# Reading a minibinder's interface with a response regulator

The starting design is an 84-residue minibinder that lays its first helix across a largely helical surface of its target, a response regulator, with loops reaching in around it. All structures and binding effects here are computed estimates that experiments would have to confirm.

Target sequence: MQRVLIVEDNIRVQQIFKHIAAQYLDVLVDFASSLTQCKQLLSQTSYSLALVDLPLSGQTDMDVARYILSQGIPTLLMTTQLEESTRLKMLELGIIDYIIKDNRDSYLYAIKFVAQLLRNQGRKALIVDNSLLSSSLVKQMLEKQLFDVITADNSAQALHILNHNRAIKLVITNHNLTDMNGFELIRAIRNVKSREQLAIIGLADVYSYGVATQFIKSGANDFLTKPFTHEEFHFRVVKTMESLWLGEAIRADLSLDATE

Starting binder: SSYFEYDGFNPRDDPEVAFLMALAHLLDHNDPFNDDDLDDFFDDNPEITELLTFDEFSAILEKYPEAFDDDTKRRLRRQFRKHA

Computed backbone of the complex, before any changes:
Amino acid sequence: MQRVLIVEDNIRVQQIFKHIAAQYLDVLVDFASSLTQCKQLLSQTSYSLALVDLPLSGQTDMDVARYILSQGIPTLLMTTQLEESTRLKMLELGIIDYIIKDNRDSYLYAIKFVAQLLRNQGRKALIVDNSLLSSSLVKQMLEKQLFDVITADNSAQALHILNHNRAIKLVITNHNLTDMNGFELIRAIRNVKSREQLAIIGLADVYSYGVATQFIKSGANDFLTKPFTHEEFHFRVVKTMESLWLGEAIRADLSLDATE
Amino acid sequence: SSYFEYDGFNPRDDPEVAFLMALAHLLDHNDPFNDDDLDDFFDDNPEITELLTFDEFSAILEKYPEAFDDDTKRRLRRQFRKHA
């Protein structure tokens, strides 16, 4: 049974999180209001993930997040601050991502982000890219999203891996591959896996006019233009994987009806 | 940037969740809150009084006794009626 820790010092906000989490999460959730309570809970219980709602005790101090991360627990932050210096400090902690509380929908997004991260556990992502630097960066970001990551240097290797790994739910590919172009790879994948069965995100170079459109026409679910920020990457993957999961749920319901 | 904005929740799908999310946002910036904060809250979130009757709104307040003491429930009910 997966278990999540939510850190929130306002008892009223805790009850609101509890309600929203009960509606959108199928896991056990514990709440802590302080670093002391975090230490007590972590001494007794293992957590798959933590969500920390800053500030705590009227401070933006990240000591709670730093402690939880030191225990090996992947951590999301919520914050009201967007200053570049604060952004850099948060990213340097090694968090998954941060969520700016600029509107009421931020709390729902945070809970949905948690839900998607939990669904990613035990899932695989395949990176198809001939650039070692780009491949390494994307791998690190997908690992923060709790995917097991496989890399392929070319399309032939990618197709071989896909044929032998049913747990792959996400493919991230460049169009500029050594043995065939990425559009041909996407079409080959789509001959056996629909957009609702396997997510494909294309990586486009900013200097490659029309590449983004070609990704979509070839069957990709979405694309990212290099260079992309940490935040842009995580948002795009979360959105794409949520759409895939919702499609899977709808098909499962229709299949049950049809087997009558 | 538009990249960081979540594609929106529709309050018509679940007015209780819409209210609770809006309240969490208020508490994050104004706790304790005064009557002016509540007046602004309902002005900024008109769908709460558009989508919920007073009886429905009042029932929501009774579901969360740890979040809403008697004084808070009284203030929220009063401001709801003012804006309904």

Binder helix 1 meets the target's nonpolar Val13, Ile16, Ile20 and Leu108, along with its Tyr107. The binder's N-terminal loop lies against target Leu108, Tyr109, Lys112 and Glu231. Salt bridges join binder Asp31 to target Arg12 and binder Glu47 to target Arg104.

Each candidate is made from, and compared with, the current lead, meaning the best design so far. At first, that is the starting design.

## Helix 1 and the loops beside it

Q: Binder Val17, in helix 1, only grazes target His19 and Gln23. If you changed valine 17 to leucine, what outcome for binding would you anticipate?

A: Essentially no change is predicted. The longer leucine reaches target Ile20, but this extra nonpolar contact brings no clear gain, so valine stays.

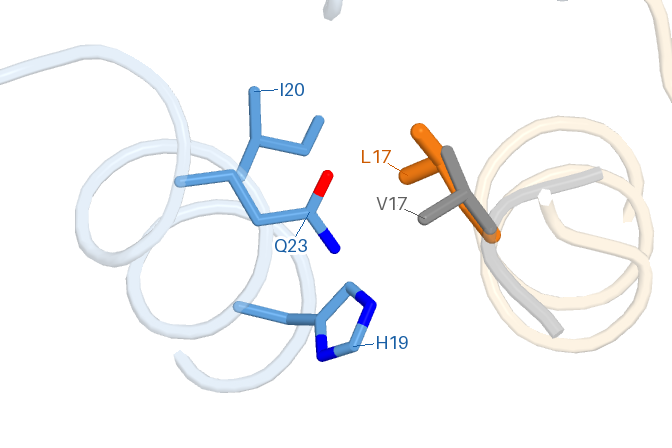
Valine 17 to leucine near target His19, Ile20 and Gln23, with the old side chain gray, the new one orange and target residues blue. Only one of the repeated predictions is pictured each time, with dashes for its possible hydrogen bonds; the text goes by what most predictions agree on, which may be fewer bonds.

Q: Binder Glu5, in the N-terminal loop, brushes target Phe235, while Leu20 in helix 1 rests against target Ile16 and His19. Is glutamate 5 to methionine, together with leucine 20 to histidine, an upgrade?

A: No, it is a predicted downgrade and is dropped. No reliable pose emerges, so the new contacts are unknown. A polar histidine may sit poorly against target Ile16, but either edit could be responsible.

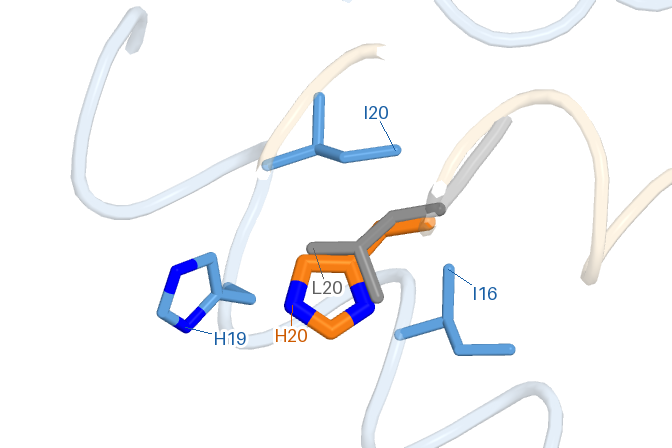
Leucine 20 to histidine, with target Ile16, His19 and Ile20.

Q: Binder Ala24, in helix 1, touches target Ile16 and Tyr107, and its backbone hydrogen-bonds to that tyrosine. Can alanine 24 to isoleucine be regarded as beneficial for engaging the target?

A: No, it is predicted to be inconsequential, and alanine stays. Isoleucine touches the same two residues plus target Phe17, and binder Leu20 reaches target Ile20. The backbone hydrogen bond disappears, however, which may offset the added packing.

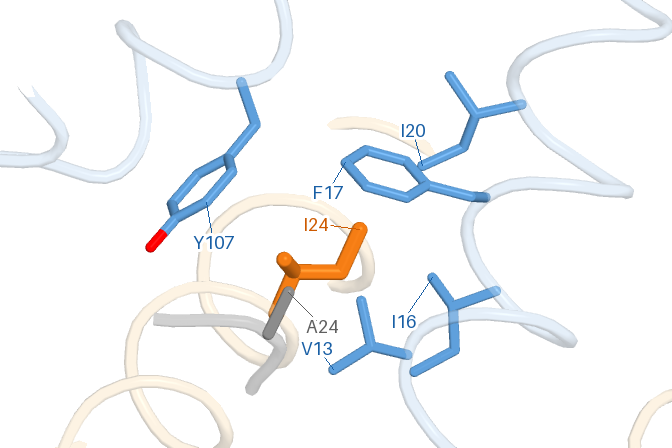
Alanine 24 to isoleucine among target Val13, Ile16, Phe17, Ile20 and Tyr107.

Q: Binder Phe9, in the N-terminal loop, leans on target Leu108, and Leu27 in helix 1 lies against target Arg12 and Val13. Does phenylalanine 9 to asparagine, with leucine 27 to valine, compromise binding relative to the current lead?

A: Yes, predicted binding suffers badly, and neither edit is kept. The candidate cannot be placed with confidence. Both edits remove nonpolar surface from positions that touch the target, a plausible cause, though their shares cannot be separated.

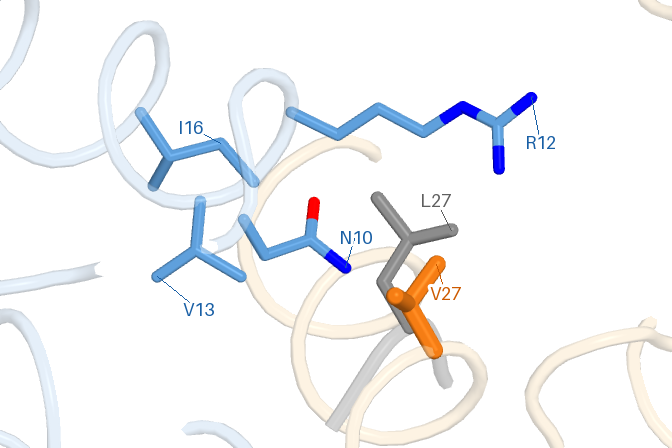
Leucine 27 to valine beside target Asn10, Arg12, Val13 and Ile16.

Q: Binder His25, in helix 1, sits against target Asn103 and Arg104. If you tried histidine 25 to tyrosine, what would you expect?

A: Essentially no change in computed binding, so histidine remains. Tyrosine keeps both contacts and adds target Asp102, suggesting that either ring suits this spot.

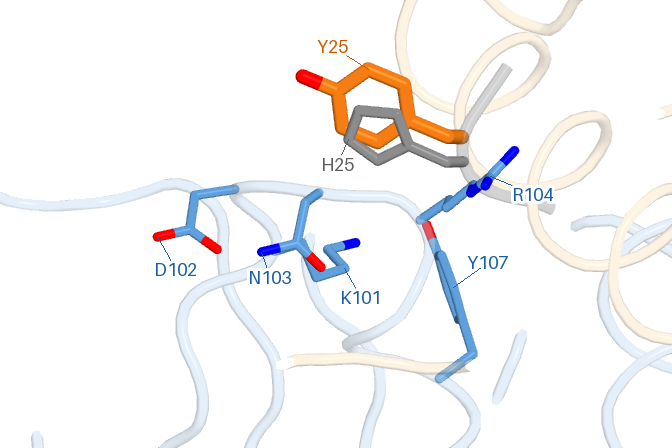
Histidine 25 to tyrosine, with target Lys101, Asp102, Asn103, Arg104 and Tyr107.

Q: Binder Asp28, in helix 1, forms a salt bridge with target Lys101 and a hydrogen bond with target Tyr107, while lying close to target Asp53. The binder's loop residue Asp69 skims target Arg12. Is aspartate 28 to glutamate, with aspartate 69 to tyrosine, an upgrade?

A: No, the prediction is a downgrade, and the current lead stands. There is no trustworthy pose to inspect. Glutamate keeps a negative charge near target Asp53 and adds length, which might worsen repulsion or crowding, but the tyrosine could also be at fault.

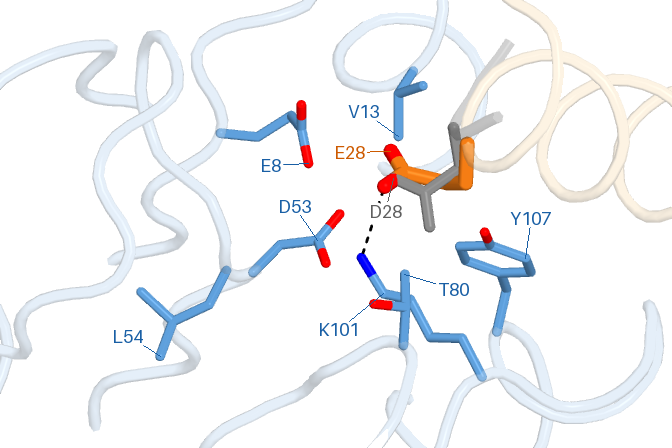
Aspartate 28 to glutamate, with target residues including Asp53, Thr80, Lys101 and Tyr107.

Q: Binder Phe9 contacts target Leu108. Binder Asp31, in the loop after helix 1, hydrogen-bonds to target Asn10 and pairs with target Arg12. Can phenylalanine 9 to aspartate, with aspartate 31 to tyrosine, be considered beneficial?

A: No, the pair is predicted to be severely detrimental and is discarded. Its pose is uncertain. Putting a charge beside a leucine and giving up a salt bridge could each be costly, and neither is tested alone.

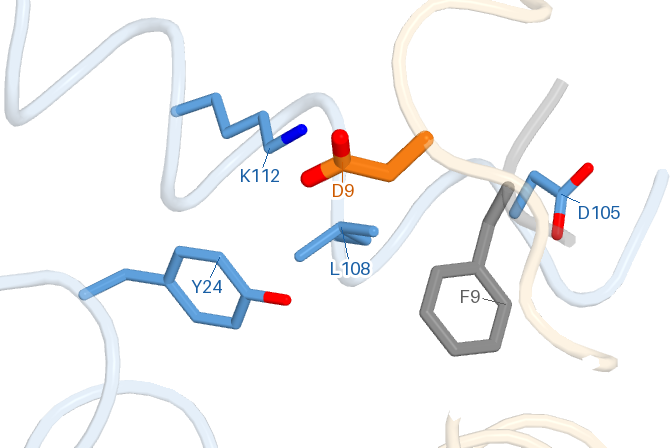
Phenylalanine 9 to aspartate, with the candidate overlaid on the earlier design's pose near target Tyr24, Asp105, Leu108 and Lys112.

Q: Binder Phe4, in the N-terminal loop, rests on target Glu231. Does phenylalanine 4 to arginine compromise binding?

A: No, it roughly matches the current lead in predicted binding, and is not adopted. Arginine makes only glancing contact with target Asp102, while binder Tyr3 gains target Ile99 and binder Tyr6 gains target Phe235. The loop seems able to resettle and compensate.

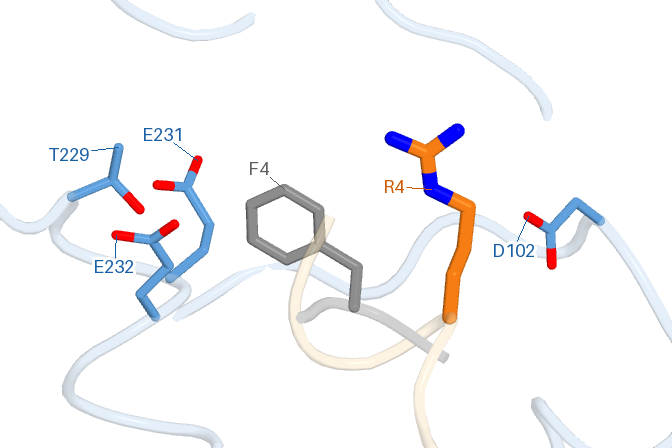
Phenylalanine 4 to arginine, with target Asp102, Thr229, Glu231 and Glu232.

Q: Binder Leu20 lies against target Ile16 and His19. If you changed leucine 20 to isoleucine in helix 1, what outcome would you anticipate?

A: A predicted decline, so leucine stays. No dependable pose is available to explain it. Isoleucine is just as large and nonpolar but branches closer to the backbone, so shape may matter here. That would also fit the decline of the candidate carrying histidine at this position.

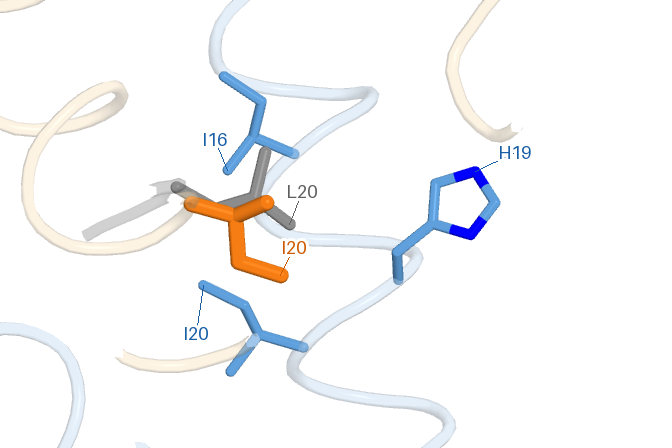
Binder leucine 20 to isoleucine, facing target Ile16, His19 and Ile20.

## Around target Ile16 and Tyr107

Q: Binder Leu23, in helix 1, touches target Ile16. The binder's loop residue Ala67 touches target Arg12 and Gln15, with a backbone hydrogen bond to the arginine. Is leucine 23 to phenylalanine, with alanine 67 to isoleucine, an upgrade?

A: Yes, a large predicted upgrade, and this candidate becomes the current lead. Binder Ile67 fits against target Gln15 and Ile16, while binder Phe23 only grazes that isoleucine. Position 67 gives up its contacts with target Arg12, and binder Thr72 loses its hydrogen bond there too. Better burial of nonpolar surface may outweigh those losses, but neither edit can be credited alone.

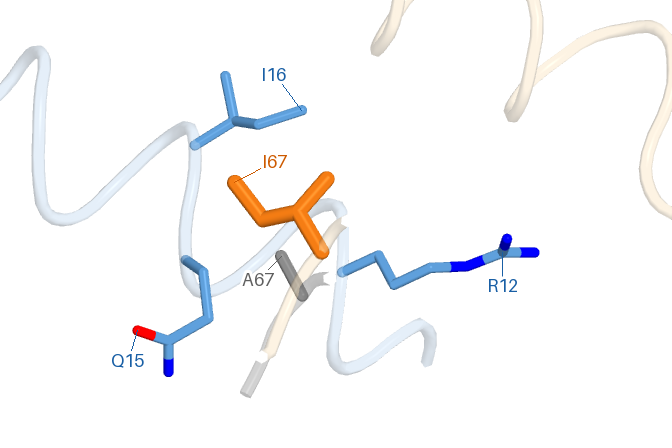
Alanine 67 to isoleucine beside target Arg12, Gln15 and Ile16.

Q: In the current lead, binder Phe4 brushes target Phe235, and binder His25 meets target Asp102, Asn103 and Arg104. Can phenylalanine 4 to serine, with histidine 25 to tyrosine, be regarded as beneficial?

A: No, the computed effect is inconsequential, and both are set aside. Binder Ser4 hardly reaches target Asn103, binder Tyr25 adds target Tyr107, and binder Tyr6 gains target Val238. As in the earlier single edits, both positions appear tolerant.

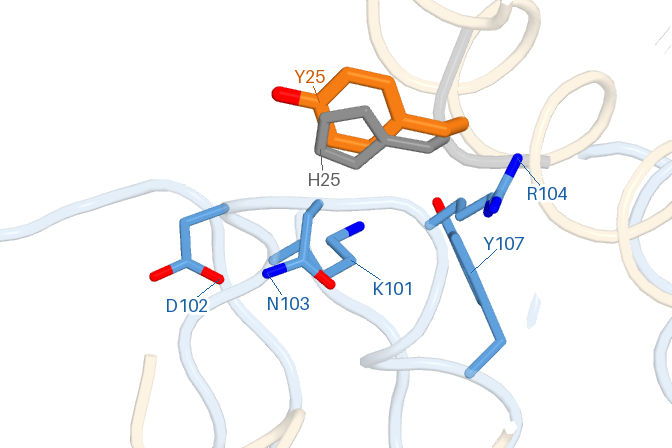
Histidine 25 to tyrosine alongside target Lys101 through Arg104 and Tyr107.

Q: Binder Ala24 still nestles against target Ile16 and Tyr107, with its backbone hydrogen bond to the latter. Does alanine 24 to glycine compromise binding?

A: Yes, it compromises predicted binding, and alanine is retained. The hydrogen bond survives, but the side-chain packing goes, and binder Ile67 loses target Ile16. Binder Tyr3 and Tyr6 gain target Glu232 and Leu108, respectively, without making up the difference. The methyl group probably fills useful space, and glycine may also loosen the helix.

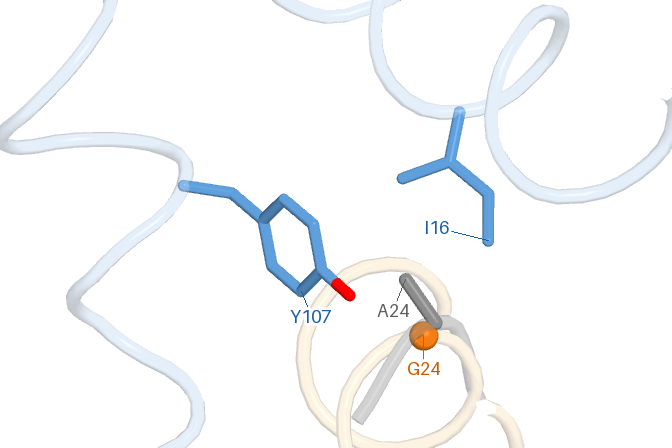
Alanine 24 to glycine, with target Ile16 and Tyr107.

## The binder's acidic side chains

Q: Binder Asp7, in the N-terminal loop, has only marginal contact with target Lys239. If you tried aspartate 7 to tyrosine, what would you expect?

A: Essentially no change in modelled binding, so the edit is left behind. The ring settles against target Tyr109 and Val238, and the contacts do not explain why this brings no benefit.

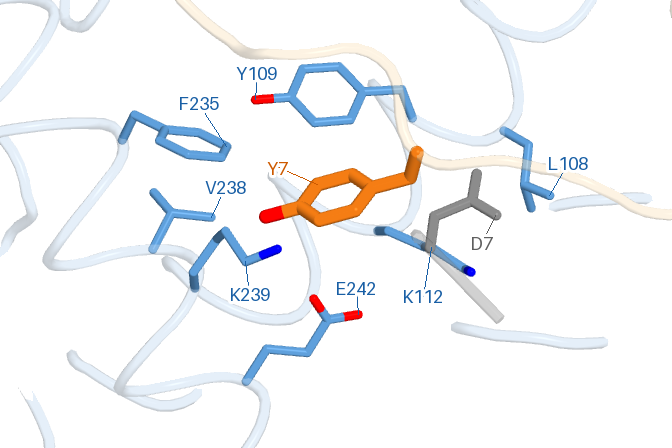
Aspartate 7 to tyrosine among target residues including Tyr109, Lys112, Val238 and Lys239.

Q: Binder Asp28, in helix 1, lies against target Lys101 and forms a salt bridge with it, close to target Asp53. Is aspartate 28 to serine an upgrade?

A: Yes, it is a predicted upgrade and joins the current lead. Serine hydrogen-bonds to target Tyr107, binder His29 now rests against target Lys101, and binder Tyr3 gains target Glu232. Relief from repulsion by target Asp53 is probably worth more than the lost salt bridge. The earlier candidate with glutamate, which keeps the charge, is consistent with that reading.

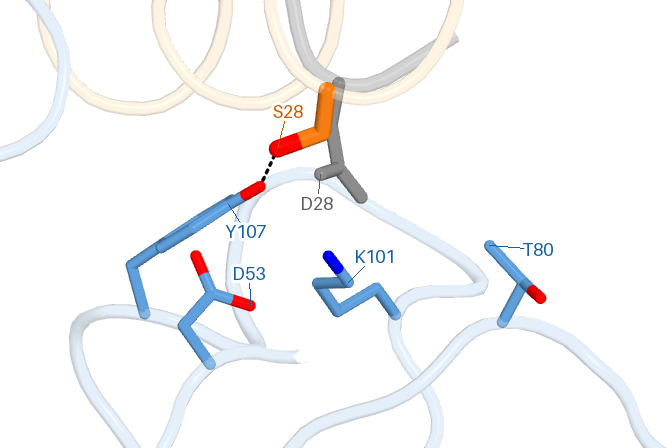
Aspartate 28 to serine, with target Asp53, Thr80, Lys101 and Tyr107.

Q: Binder Glu66, in the same loop as Ile67, lies against target Gln15. Can glutamate 66 to tyrosine be considered beneficial?

A: No, it is predicted to be detrimental, and glutamate stays. Tyrosine merely skims target Arg12 and Gln15. The bulky ring may fit less well, and losing a negative charge near the arginine could add to the cost.

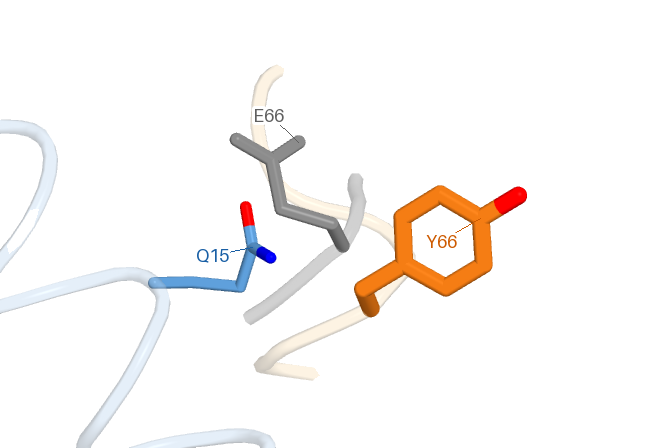
Glutamate 66 to tyrosine next to target Gln15.

Q: Back in the N-terminal loop, binder Asp7 still just reaches target Lys239. Does aspartate 7 to valine compromise binding?

A: No, predicted binding about matches the current lead, which stays unchanged. Valine touches target Leu108 and Tyr109 and makes a backbone hydrogen bond to target Lys112. Binder Tyr3 trades target Glu232 for Phe235, binder Ile67 gains target Arg12, and binder Tyr6 loses target Tyr109. With tyrosine also neutral here, position 7 seems to contribute little.

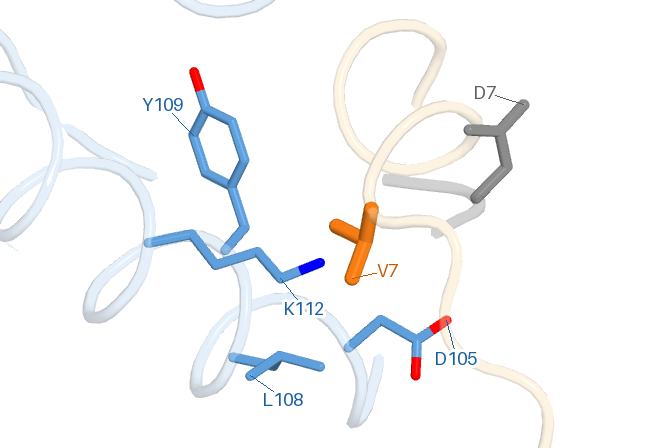
Aspartate 7 to valine, with the earlier binder overlaid on the new pose near target Asp105, Leu108, Tyr109 and Lys112.

## The contact face of helix 1

Q: With serine now a helical turn away, binder Ala24 keeps its packing against target Ile16 and Tyr107 and its backbone hydrogen bond. If you tried alanine 24 to glycine in this setting, what would you anticipate?

A: A predicted decline again, and the edit is rejected. Glycine keeps only the hydrogen bond to target Tyr107, while binder His25 gains one to the backbone of target Asn103. The repeat suggests that alanine's packing or its support of the helix matters in both settings.

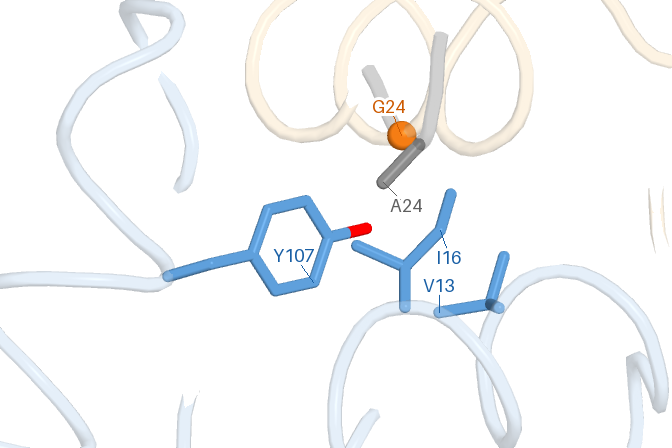
Alanine 24 to glycine near target Val13, Ile16 and Tyr107.

## The whole interface

The best design overall carries leucine 23 to phenylalanine, alanine 67 to isoleucine and aspartate 28 to serine. Its predicted binding is far better than that of the start, and its interface is modelled with confidence. In this complex, binder Phe23 and Ile67 both rest against target Ile16.

Final binder: SSYFEYDGFNPRDDPEVAFLMAFAHLLSHNDPFNDDDLDDFFDDNPEITELLTFDEFSAILEKYPEIFDDDTKRRLRRQFRKHA

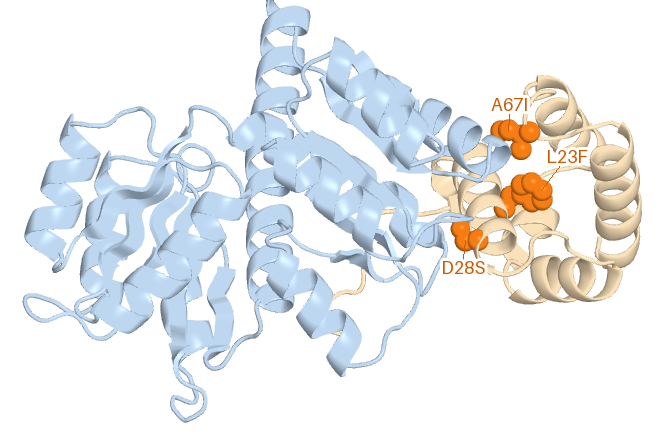
The whole final complex, with the target pale blue, the binder pale orange and side chains that differ from the start as orange spheres.

The predictions favor a binder that covers the region around target Ile16 with well-shaped nonpolar side chains: leucine at binder position 20, phenylalanine at 23 together with isoleucine at 67, and alanine at 24, where isoleucine is also tolerated. At position 28 they favor a small, neutral serine that can hydrogen-bond to target Tyr107 without repelling target Asp53.

Around this center, the favored design keeps binder Met21 against target Ile20, Arg104 and Leu108, binder Glu47 paired with target Arg104, and binder Glu66 against target Gln15. The binder's nonpolar Phe9 and Leu27 and its salt-bridging Asp31 also look worth preserving, although the evidence comes only from paired edits. Binder positions 4, 7, 17 and 25 accept the substitutions tried, with no predicted reward for extra contacts.

The predictions argue against glycine at binder position 24, isoleucine at 20, tyrosine at 66, and a negative charge at 28, even one that forms a salt bridge.